The target is a bacterial Rrf2 family transcriptional regulator, with the sequence: MRLTYKGDYALKILLDLALKYKPGATQQELVQIKDISKRQDIPFKYLGQIILTLKGAGYIYSKRGHDGGIFLAKHPGKITLGEIVRLTDGPTSPITCVSNTGPSKCDYSKKCPFKGVWEKVRDSVNEIVDNVTIEDMAIKCKANTKNILDYSI

The starting design was a 64-residue minibinder: SQEELLAFYNRLWDEAERLSRSGASREEFSRFLDAALAGRFGDLNDLADFYYDFYDFVLDELAQ

Modelled complex:
């Protein structure tokens, strides 16, 4: 698995929204795209691409207008890192012949002596990324901010 | 479709960047944006939701 800018930015966008998410609220705080671009240091072009992808997959809602914005469409505790990386960057397997989500084009796969090794790598990666949520990262982010404030003068 | 939406978004960016490199005026950018997006919101509803952020960014950051 290799995390590209698409996966990195998608996780940062979702984290930014999770920090403002209010569970059970009838109306979420709208987050403006320009503010995410500045806070997360994401070039606006790539932010727009990623937002369209996340919206199409049902992770965010948006509202029109100059004062419009975006917000999470689902609880951040229901969004795993692995599902986001697969959405933006494709399979979380080390090689395509052991991909669970992408096409395989390896005619050797039936007799490949290495396939079992790559399956174990895939399973190990997925065990980590499919058990960490955006909510977990938001909690960690808040804890890291507190530690910085505790040590700064 | 999602693919059509992303392809359209990328074509808009490619043209906006081309206009920027050619030294296009703010008025030329405005005409490009108006023409490129006329009627397209009905076909690409998801783009319409943040079109003004794209429009403002292109005019404020790319057009000089």
């Amino acid at each position: 698995m290799r995390l590209t800018y698409k996966g990195d930015y998608a996780l940062k966008i979702l984290l930014d929204l999770a920090l403002k998410y209010k569970p059970g609220a009838t109306q979420q705080e709208l987050v403006q795209i320009k503010d995410i671009s500045k806070r997360q240091d994401i070039p606006f072009k790539y932010l727009g691409q990623i937002i369209l992808t996340l919206k199409g997959a049902g992770y965010i809602y948006s509202k029109r207008g100059h004062d419009g914005g975006i917000f999470l469409a689902k609880h951040p505790g229901k969004i795993t890192l692995g599902e986001i990386v697969r959405l933006t960057d494709g399979p979380t397997s080390p090689i395509t012949c052991v991909s669970n989500t992408g096409p395989s084009k390896c005619d050797y796969s039936k007799k490949c002596p290495f396939k079992g090794v790559w399956e174990k790598v895939r399973d190990s990666v997925n065990e980590i990324v499919d058990n960490v949520t955006i909510e977990d990262m938001a909690i960690k982010c808040k804890a890291n901010t507190k530690n910085i404030l505790d040590y700064s003068i | 479709s999602q693919e059509e939406l992303l392809a359209f978004y990328n074509r808009l960016w490619d043209e906006a960047e081309r206009l920027s490199r050619s030294g296009a005026s703010r008025e030329e950018f405005s005409r490009f944006l108006d023409a490129a997006l006329a009627g397209r919101f009905g076909d690409l509803n998801d783009l319409a939701d943040f079109y003004y952020d794209f429009y403002d960014f292109v005019l404020d950051e790319l057009a000089q």

The site on the target comprised helical residues Ile33, Lys34, Phe44, Lys45, Gly48, Gln49, Ile51, Leu52, Thr53, Lys55 and Gly56, with Ser62 on a strand and Arg64 and Gly65 in a loop. All structures and outcomes here were computed, so experiments might tell a different story. Each variant was compared with the parent, the best design up to that point. Residues below belong to the binder unless identified as the target's.

The first swap was Tyr51 to Leu in helix 3. The starting design had no reliable placement on the target, so the tyrosine had no known partners. The modelled interface improved, and this variant became the parent. Leu51 made no lasting contact with the target, which suggests an indirect effect, perhaps on how the binder's helices packed.

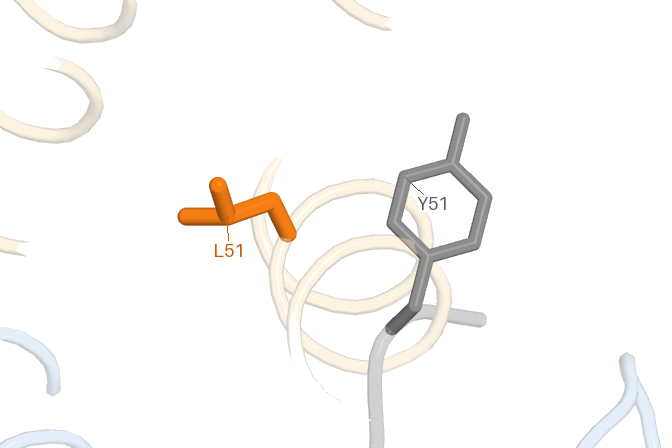
Tyr51 to Leu, with the old side chain gray and the new one orange; target residues, blue in these close-ups, are too distant to appear here. In every panel, a dashed line is a polar contact in that particular model; the description keeps to bonds found in a majority of the models.

Asp53, also in helix 3 and without a regular partner on the target, was changed to Arg. This was predicted to destabilize the complex severely, and the model could no longer place the binder with confidence. No lost contact explained it, though a positive charge may have been unwelcome near a site rich in lysine and arginine.

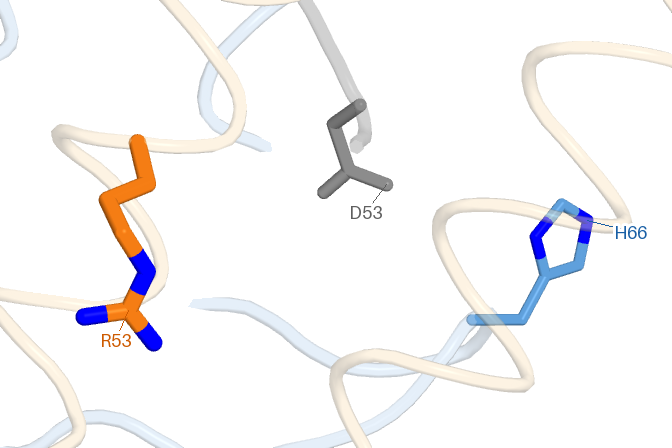
Asp53 to Arg, shown with target His66.

In helix 1, Tyr9 was swapped to Phe. The tyrosine had hydrogen-bonded to the backbone of target Phe44 and Lys45 and rested against target Gly48, Gln49 and Leu52. The variant came out behind in the prediction, with its docking uncertain. Phenylalanine lacks only the hydroxyl, so this particular parent may have relied on those hydrogen bonds to settle its position.

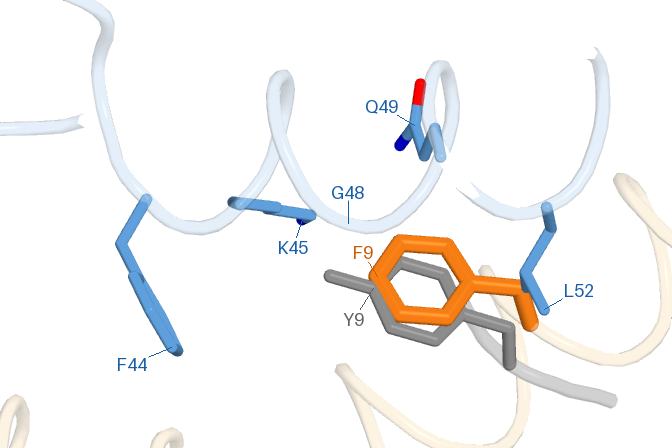
Tyr9 to Phe, with target Phe44, Lys45, Gly48, Gln49 and Leu52.

Another variant changed the same Tyr9 to Asp, replacing the ring that lay along the target's helix. It was less likely to bind, by the model, and had no dependable pose. A short, charged side chain probably could not cover the surface around target Gly48 and Leu52.

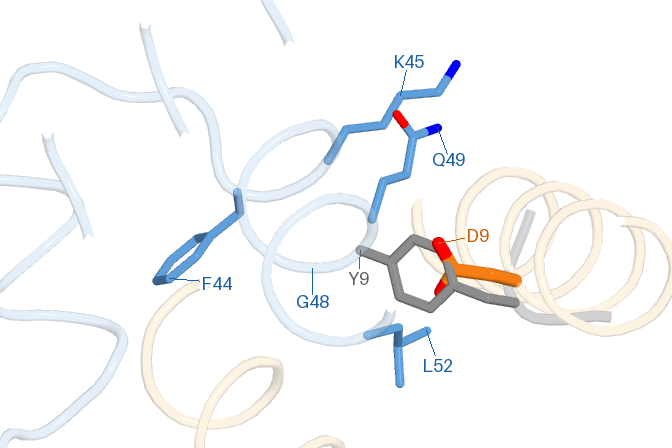
Tyr9 to Asp, beside target Phe44, Lys45, Gly48, Gln49 and Leu52.

Leu44, a loop residue with no persistent target contact, was swapped to Tyr. The change was predicted to boost binding and was kept. Tyr44 also stayed off the target, but the binder shifted. Asp53 formed a salt bridge with target Lys55, Tyr9 packed against target Lys45 and Tyr52 met target Arg64, while Phe50 left target Ile33. The loop may have influenced how the neighboring helix was presented.

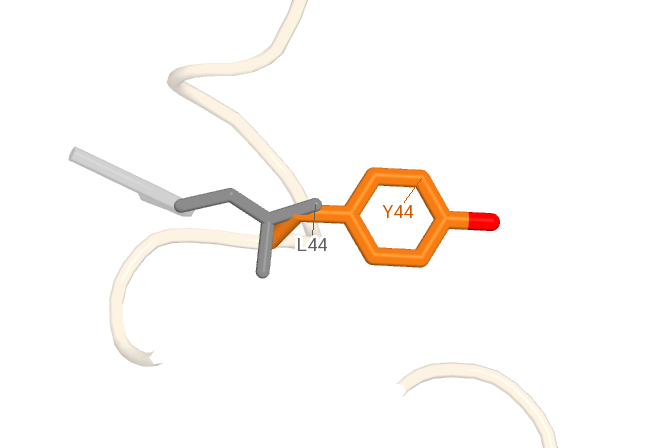
Leu44 to Tyr, with no target residue near enough to draw.

Leu6 to Phe, Asn10 to Asp, Phe54 to Glu and Phe57 to Tyr were tried together. In helix 1, Leu6 had touched target Gln49 and Leu52, and Asn10 had hydrogen-bonded to that glutamine. In helix 3, Phe54 had lain against target Ile33, Ser62, Gly68, Gly69 and Ile70, and Phe57 against target Ile33, Lys34 and Phe44. The modelled interface deteriorated sharply, leaving no credible pose. Putting a charge in place of the well-packed Phe54 was a plausible cause, but the swaps could not be separated.

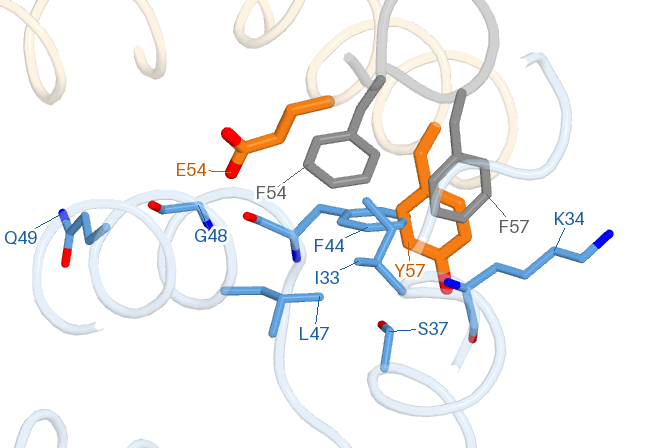
Phe54 to Glu and Phe57 to Tyr, near target residues including Ile33, Lys34, Phe44 and Gly48.

Asp53 to Arg was then made in the current parent, where the aspartate had salt bridges to target Lys55 and Arg64 and a hydrogen bond to target Ser62. The variant fell far behind in the prediction and could not be docked reliably. Reversing the charge presumably turned attraction to those basic residues into repulsion.

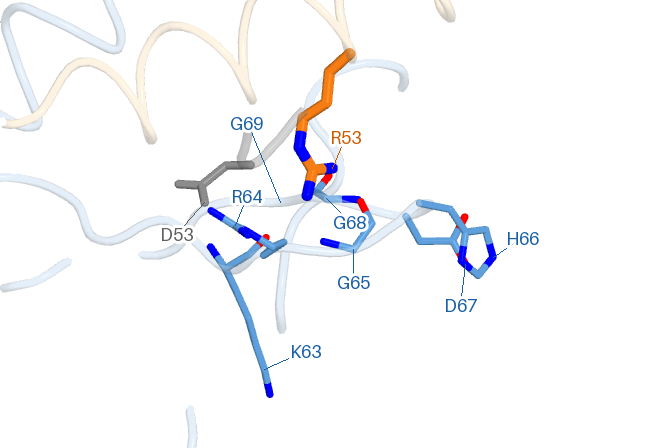
Asp53 to Arg, alongside the target stretch from Lys63 to Gly69, including Arg64.

Phe50 to Leu was paired with Phe57 to Gln. The first ring had contacted target Gly48, Ile51 and Leu52, the second target Ile33, Lys34 and Phe44. Together the swaps were predicted to diminish binding. In a shifted pose, Leu50 reached only target Ile33 and Gln57 only target Phe44. Leu5 and Leu47 picked up target Leu52, and Asp46 replaced Asp53 as the partner of target Lys55, but this apparently did not make up for the lost aromatic packing.

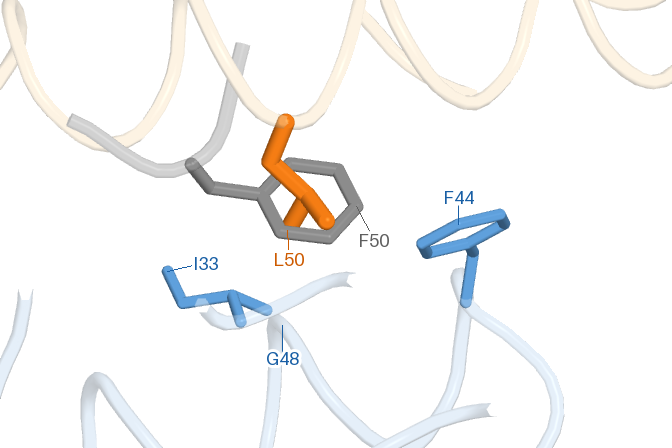
Phe50 to Leu, with target Ile33, Phe44 and Gly48.

The next variant combined Tyr9 to Phe, Asn10 to Asp, Ser22 to Arg and Tyr55 to Phe. Tyr9 had packed along the target's helix and hydrogen-bonded to the backbone of target Lys45, and Asn10 had bonded to target Gln49. Ser22 in helix 1 and Tyr55 in helix 3 had no steady partners. The set was predicted to stabilize the complex and was carried forward.

Phe9 kept the tyrosine's packing, Asp10 kept the hydrogen bond, and the other new residues stayed clear of the target. Leu5 gained target Leu52, Asp46 paired with target Lys55, and Asp49 replaced Tyr52 against target Arg64. Asp14 lost a salt bridge to target Lys45, and Phe50 left target Gly48. No single swap could be credited, but the hydroxyl at position 9 was evidently dispensable in this setting.

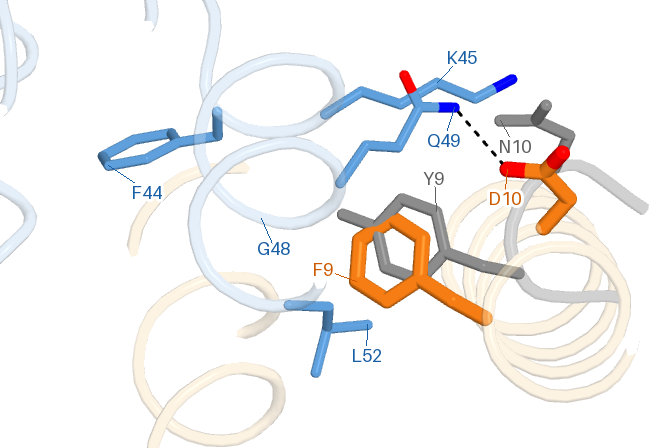
Tyr9 to Phe and Asn10 to Asp, with target Phe44, Lys45, Gly48, Gln49 and Leu52.

Leu5 to Met and Asp46 to Ser altered a helix 1 contact with target Leu52 and the helix 3 salt bridge to target Lys55. By the model, this variant was much less likely to bind. Met5 still reached the leucine, although Leu6 no longer did, and Ser46 only grazed the lysine. The missing charge pair was the likelier cause, though neither swap was tested alone.

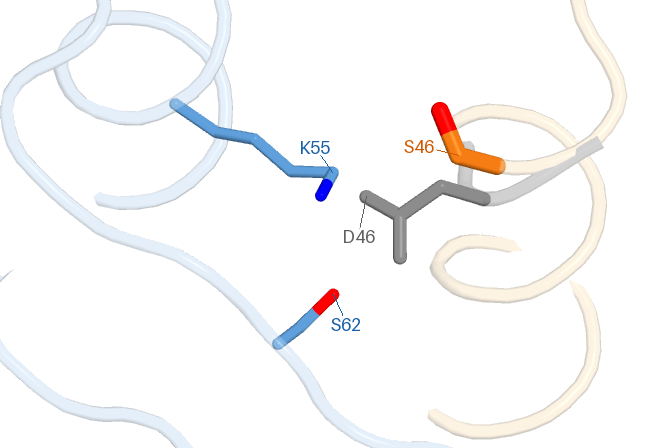
Asp46 to Ser, with target Lys55 and Ser62.

Gly39 to Glu in helix 2 came with Val58 to Ile in helix 3, at positions that had made no consistent target contact. The pair came out ahead in the prediction and became the parent. Ile58 now reached target Phe44, while Glu39 remained outside the interface. Gln2 gained contact with target Thr53, and Leu6 lost target Leu52. Isoleucine's extra carbon may have extended the nonpolar contact, though a contribution from Glu39 could not be excluded.

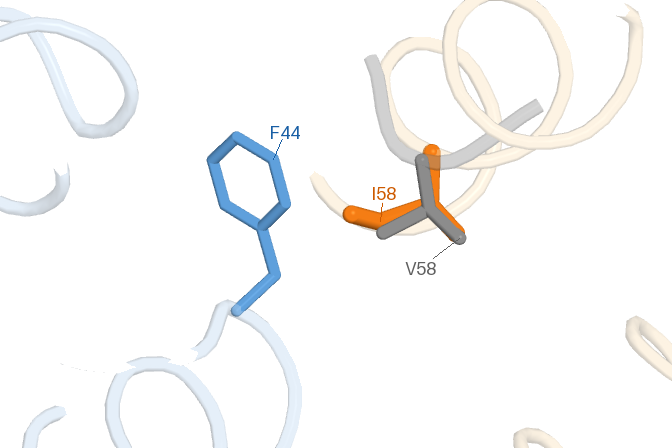
Val58 to Ile, beside target Phe44.

Helix 3 then received Leu47 to Asn, Leu59 to Phe and Glu61 to Ile. Leu47 had leaned on target Lys55 and Glu61 on target Phe44, while Leu59 had no regular partner. The modelled interface improved, and all these swaps were retained. Asn47 merely brushed target Leu52 and Lys55, and neither Phe59 nor Ile61 held a target contact. Gln2 traded target Thr53 for a hydrogen bond to the backbone of target Leu52, Leu6 regained that leucine, and Phe50 lost target Lys55. The new residues' contacts did not explain the gain, which may have come from better seating of helix 1.

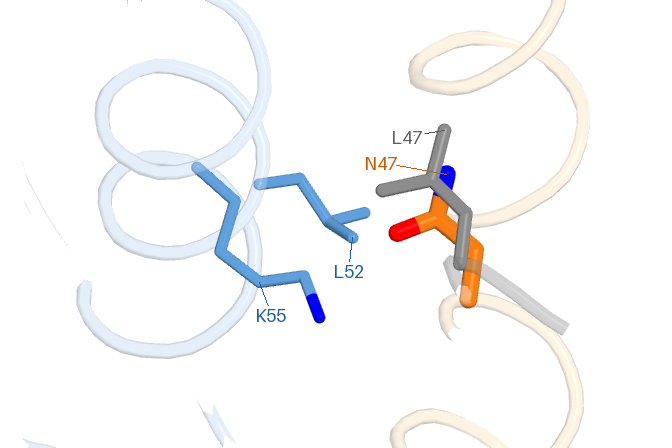
Leu47 to Asn, with target Leu52 and Lys55.

Leu5 to His, Leu6 to Lys, Asp46 to Glu and Phe57 to Arg made up another variant. Both leucines had covered target Leu52, with Leu6 also touching target Gln49. Asp46 had paired with target Lys55, and Phe57 had rested on target Lys34 and Phe44. Predicted binding diminished greatly, and no trustworthy pose remained. The set probably stripped away nonpolar packing while bringing positive charge to an already basic surface.

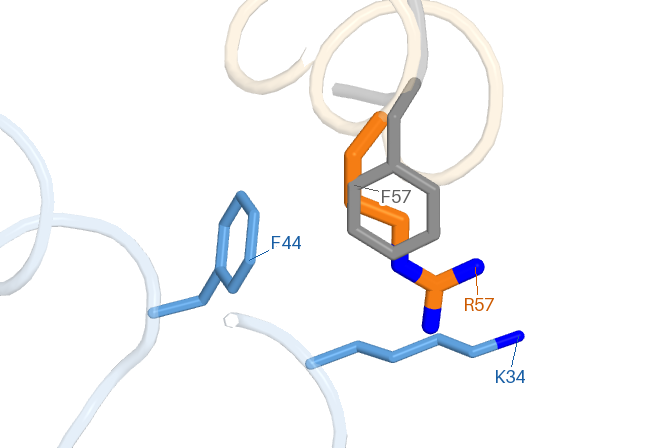
Phe57 to Arg, with target Lys34 and Phe44.

Phe9, lying across target Lys45, Gly48, Gln49 and Leu52, was changed to Asp. The swap was predicted to destabilize the complex markedly, and the binder's position became uncertain. As with the earlier aspartate here, the likely problem was the loss of a broad ring over the surface that glycine leaves open.

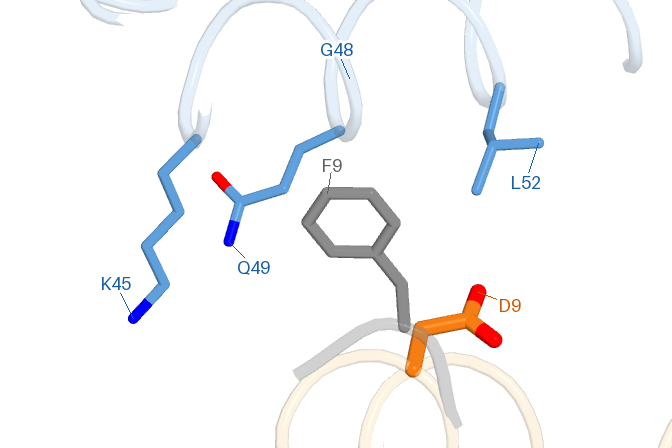
Phe9 to Asp, against target Lys45, Gly48, Gln49 and Leu52.

Phe9 to Tyr was combined with Trp13 to Ala and Phe57 to Tyr. Phe9 had covered that same patch, Trp13 in helix 1 had packed against target Phe44 and Lys45, and Phe57 against target Lys34 and Phe44. The modelled interface deteriorated badly, with no well-defined docking. Since earlier parents had accommodated Tyr9, suspicion fell on removing the large tryptophan ring, although Tyr57 may have contributed.

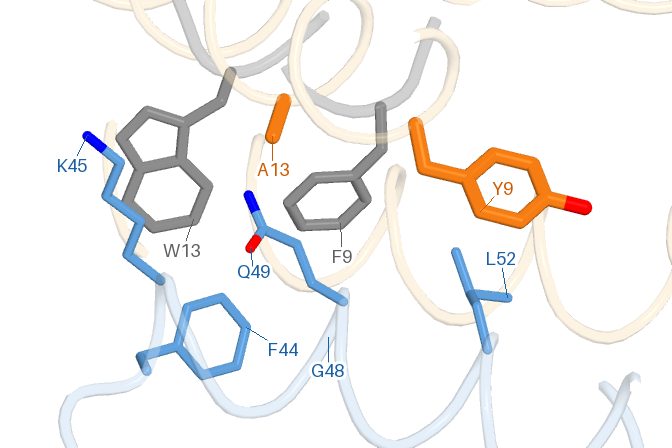
Phe9 to Tyr and Trp13 to Ala, with target Phe44, Lys45, Gly48, Gln49 and Leu52.

Asp49 in helix 3, which had packed against target Arg64 and formed a salt bridge with it, was swapped to Glu. Predicted binding was essentially unchanged, and the parent stayed. Glu49 touched the arginine without the salt bridge, and Ile61 gained contact with target Phe44. Keeping the negative charge may have been enough at this position.

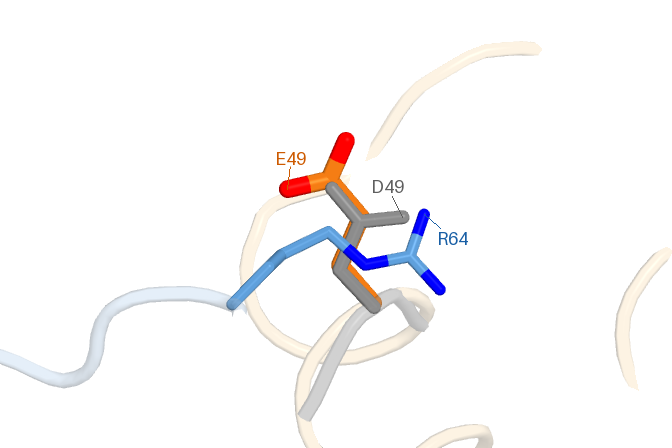
Asp49 to Glu, next to target Arg64.

Phe54 to Ile replaced a helix 3 ring that had sat against target Ile33 and Gly48. This variant came out far behind in the prediction. Ile54 scarcely reached either residue, suggesting that hydrophobicity alone was insufficient without phenylalanine's length and flat face.

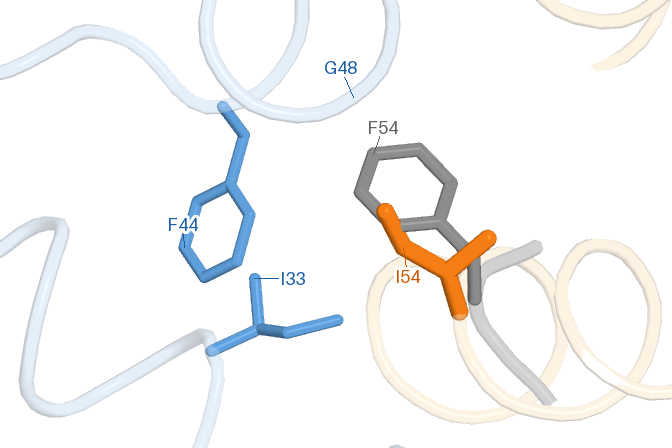
Phe54 to Ile, with target Ile33, Phe44 and Gly48.

The best design overall was the variant that added Asn47, Phe59 and Ile61 to the previously retained Leu51, Tyr44, Phe9, Asp10, Arg22, Phe55, Glu39 and Ile58. It was far more likely to bind than the start, by the model, and its interface was predicted with confidence.

Its sequence was: SQEELLAFFDRLWDEAERLSRRGASREEFSRFLDAALAERFGDYNDNADFLYDFFDFIFDILAQ

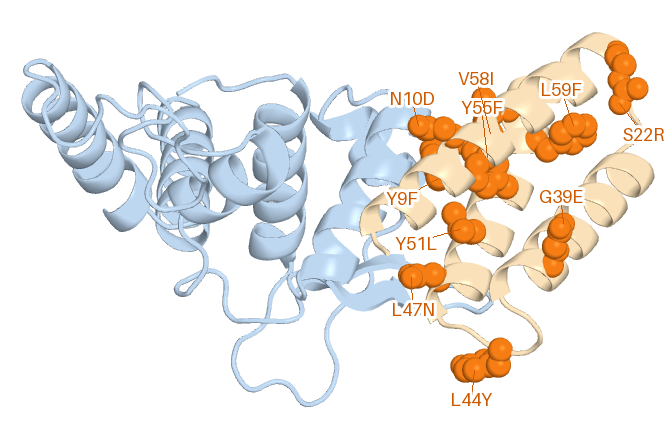
The final complex, with the target pale blue, the binder pale orange and side chains that differ from the start as orange spheres.

The predictions favored a nonpolar face built from helices 1 and 3, with acidic residues alongside. The clearest preferences were for an aromatic ring at position 9, over target Gly48 and Leu52, and phenylalanine at 54, against target Ile33 and Gly48. Trp13, Phe57 and Ile58 surrounded target Phe44, while Leu5, Leu6 and Phe50 covered target Leu52, though these positions were changed only in combinations. Gln2 and Asp10 supplied hydrogen bonds to the target's Leu52 backbone and Gln49.

The model also favored negative charge at Asp53, facing target Arg64, and probably at Asp46, facing target Lys55, while position 49 accepted either Asp or Glu. It argued against shrinking the interface rings, putting charges into the nonpolar face, or placing arginine at 53. Positions outside the interface, such as 44 and 51, also merited attention, since swaps there improved predicted binding without any steady contact with the target.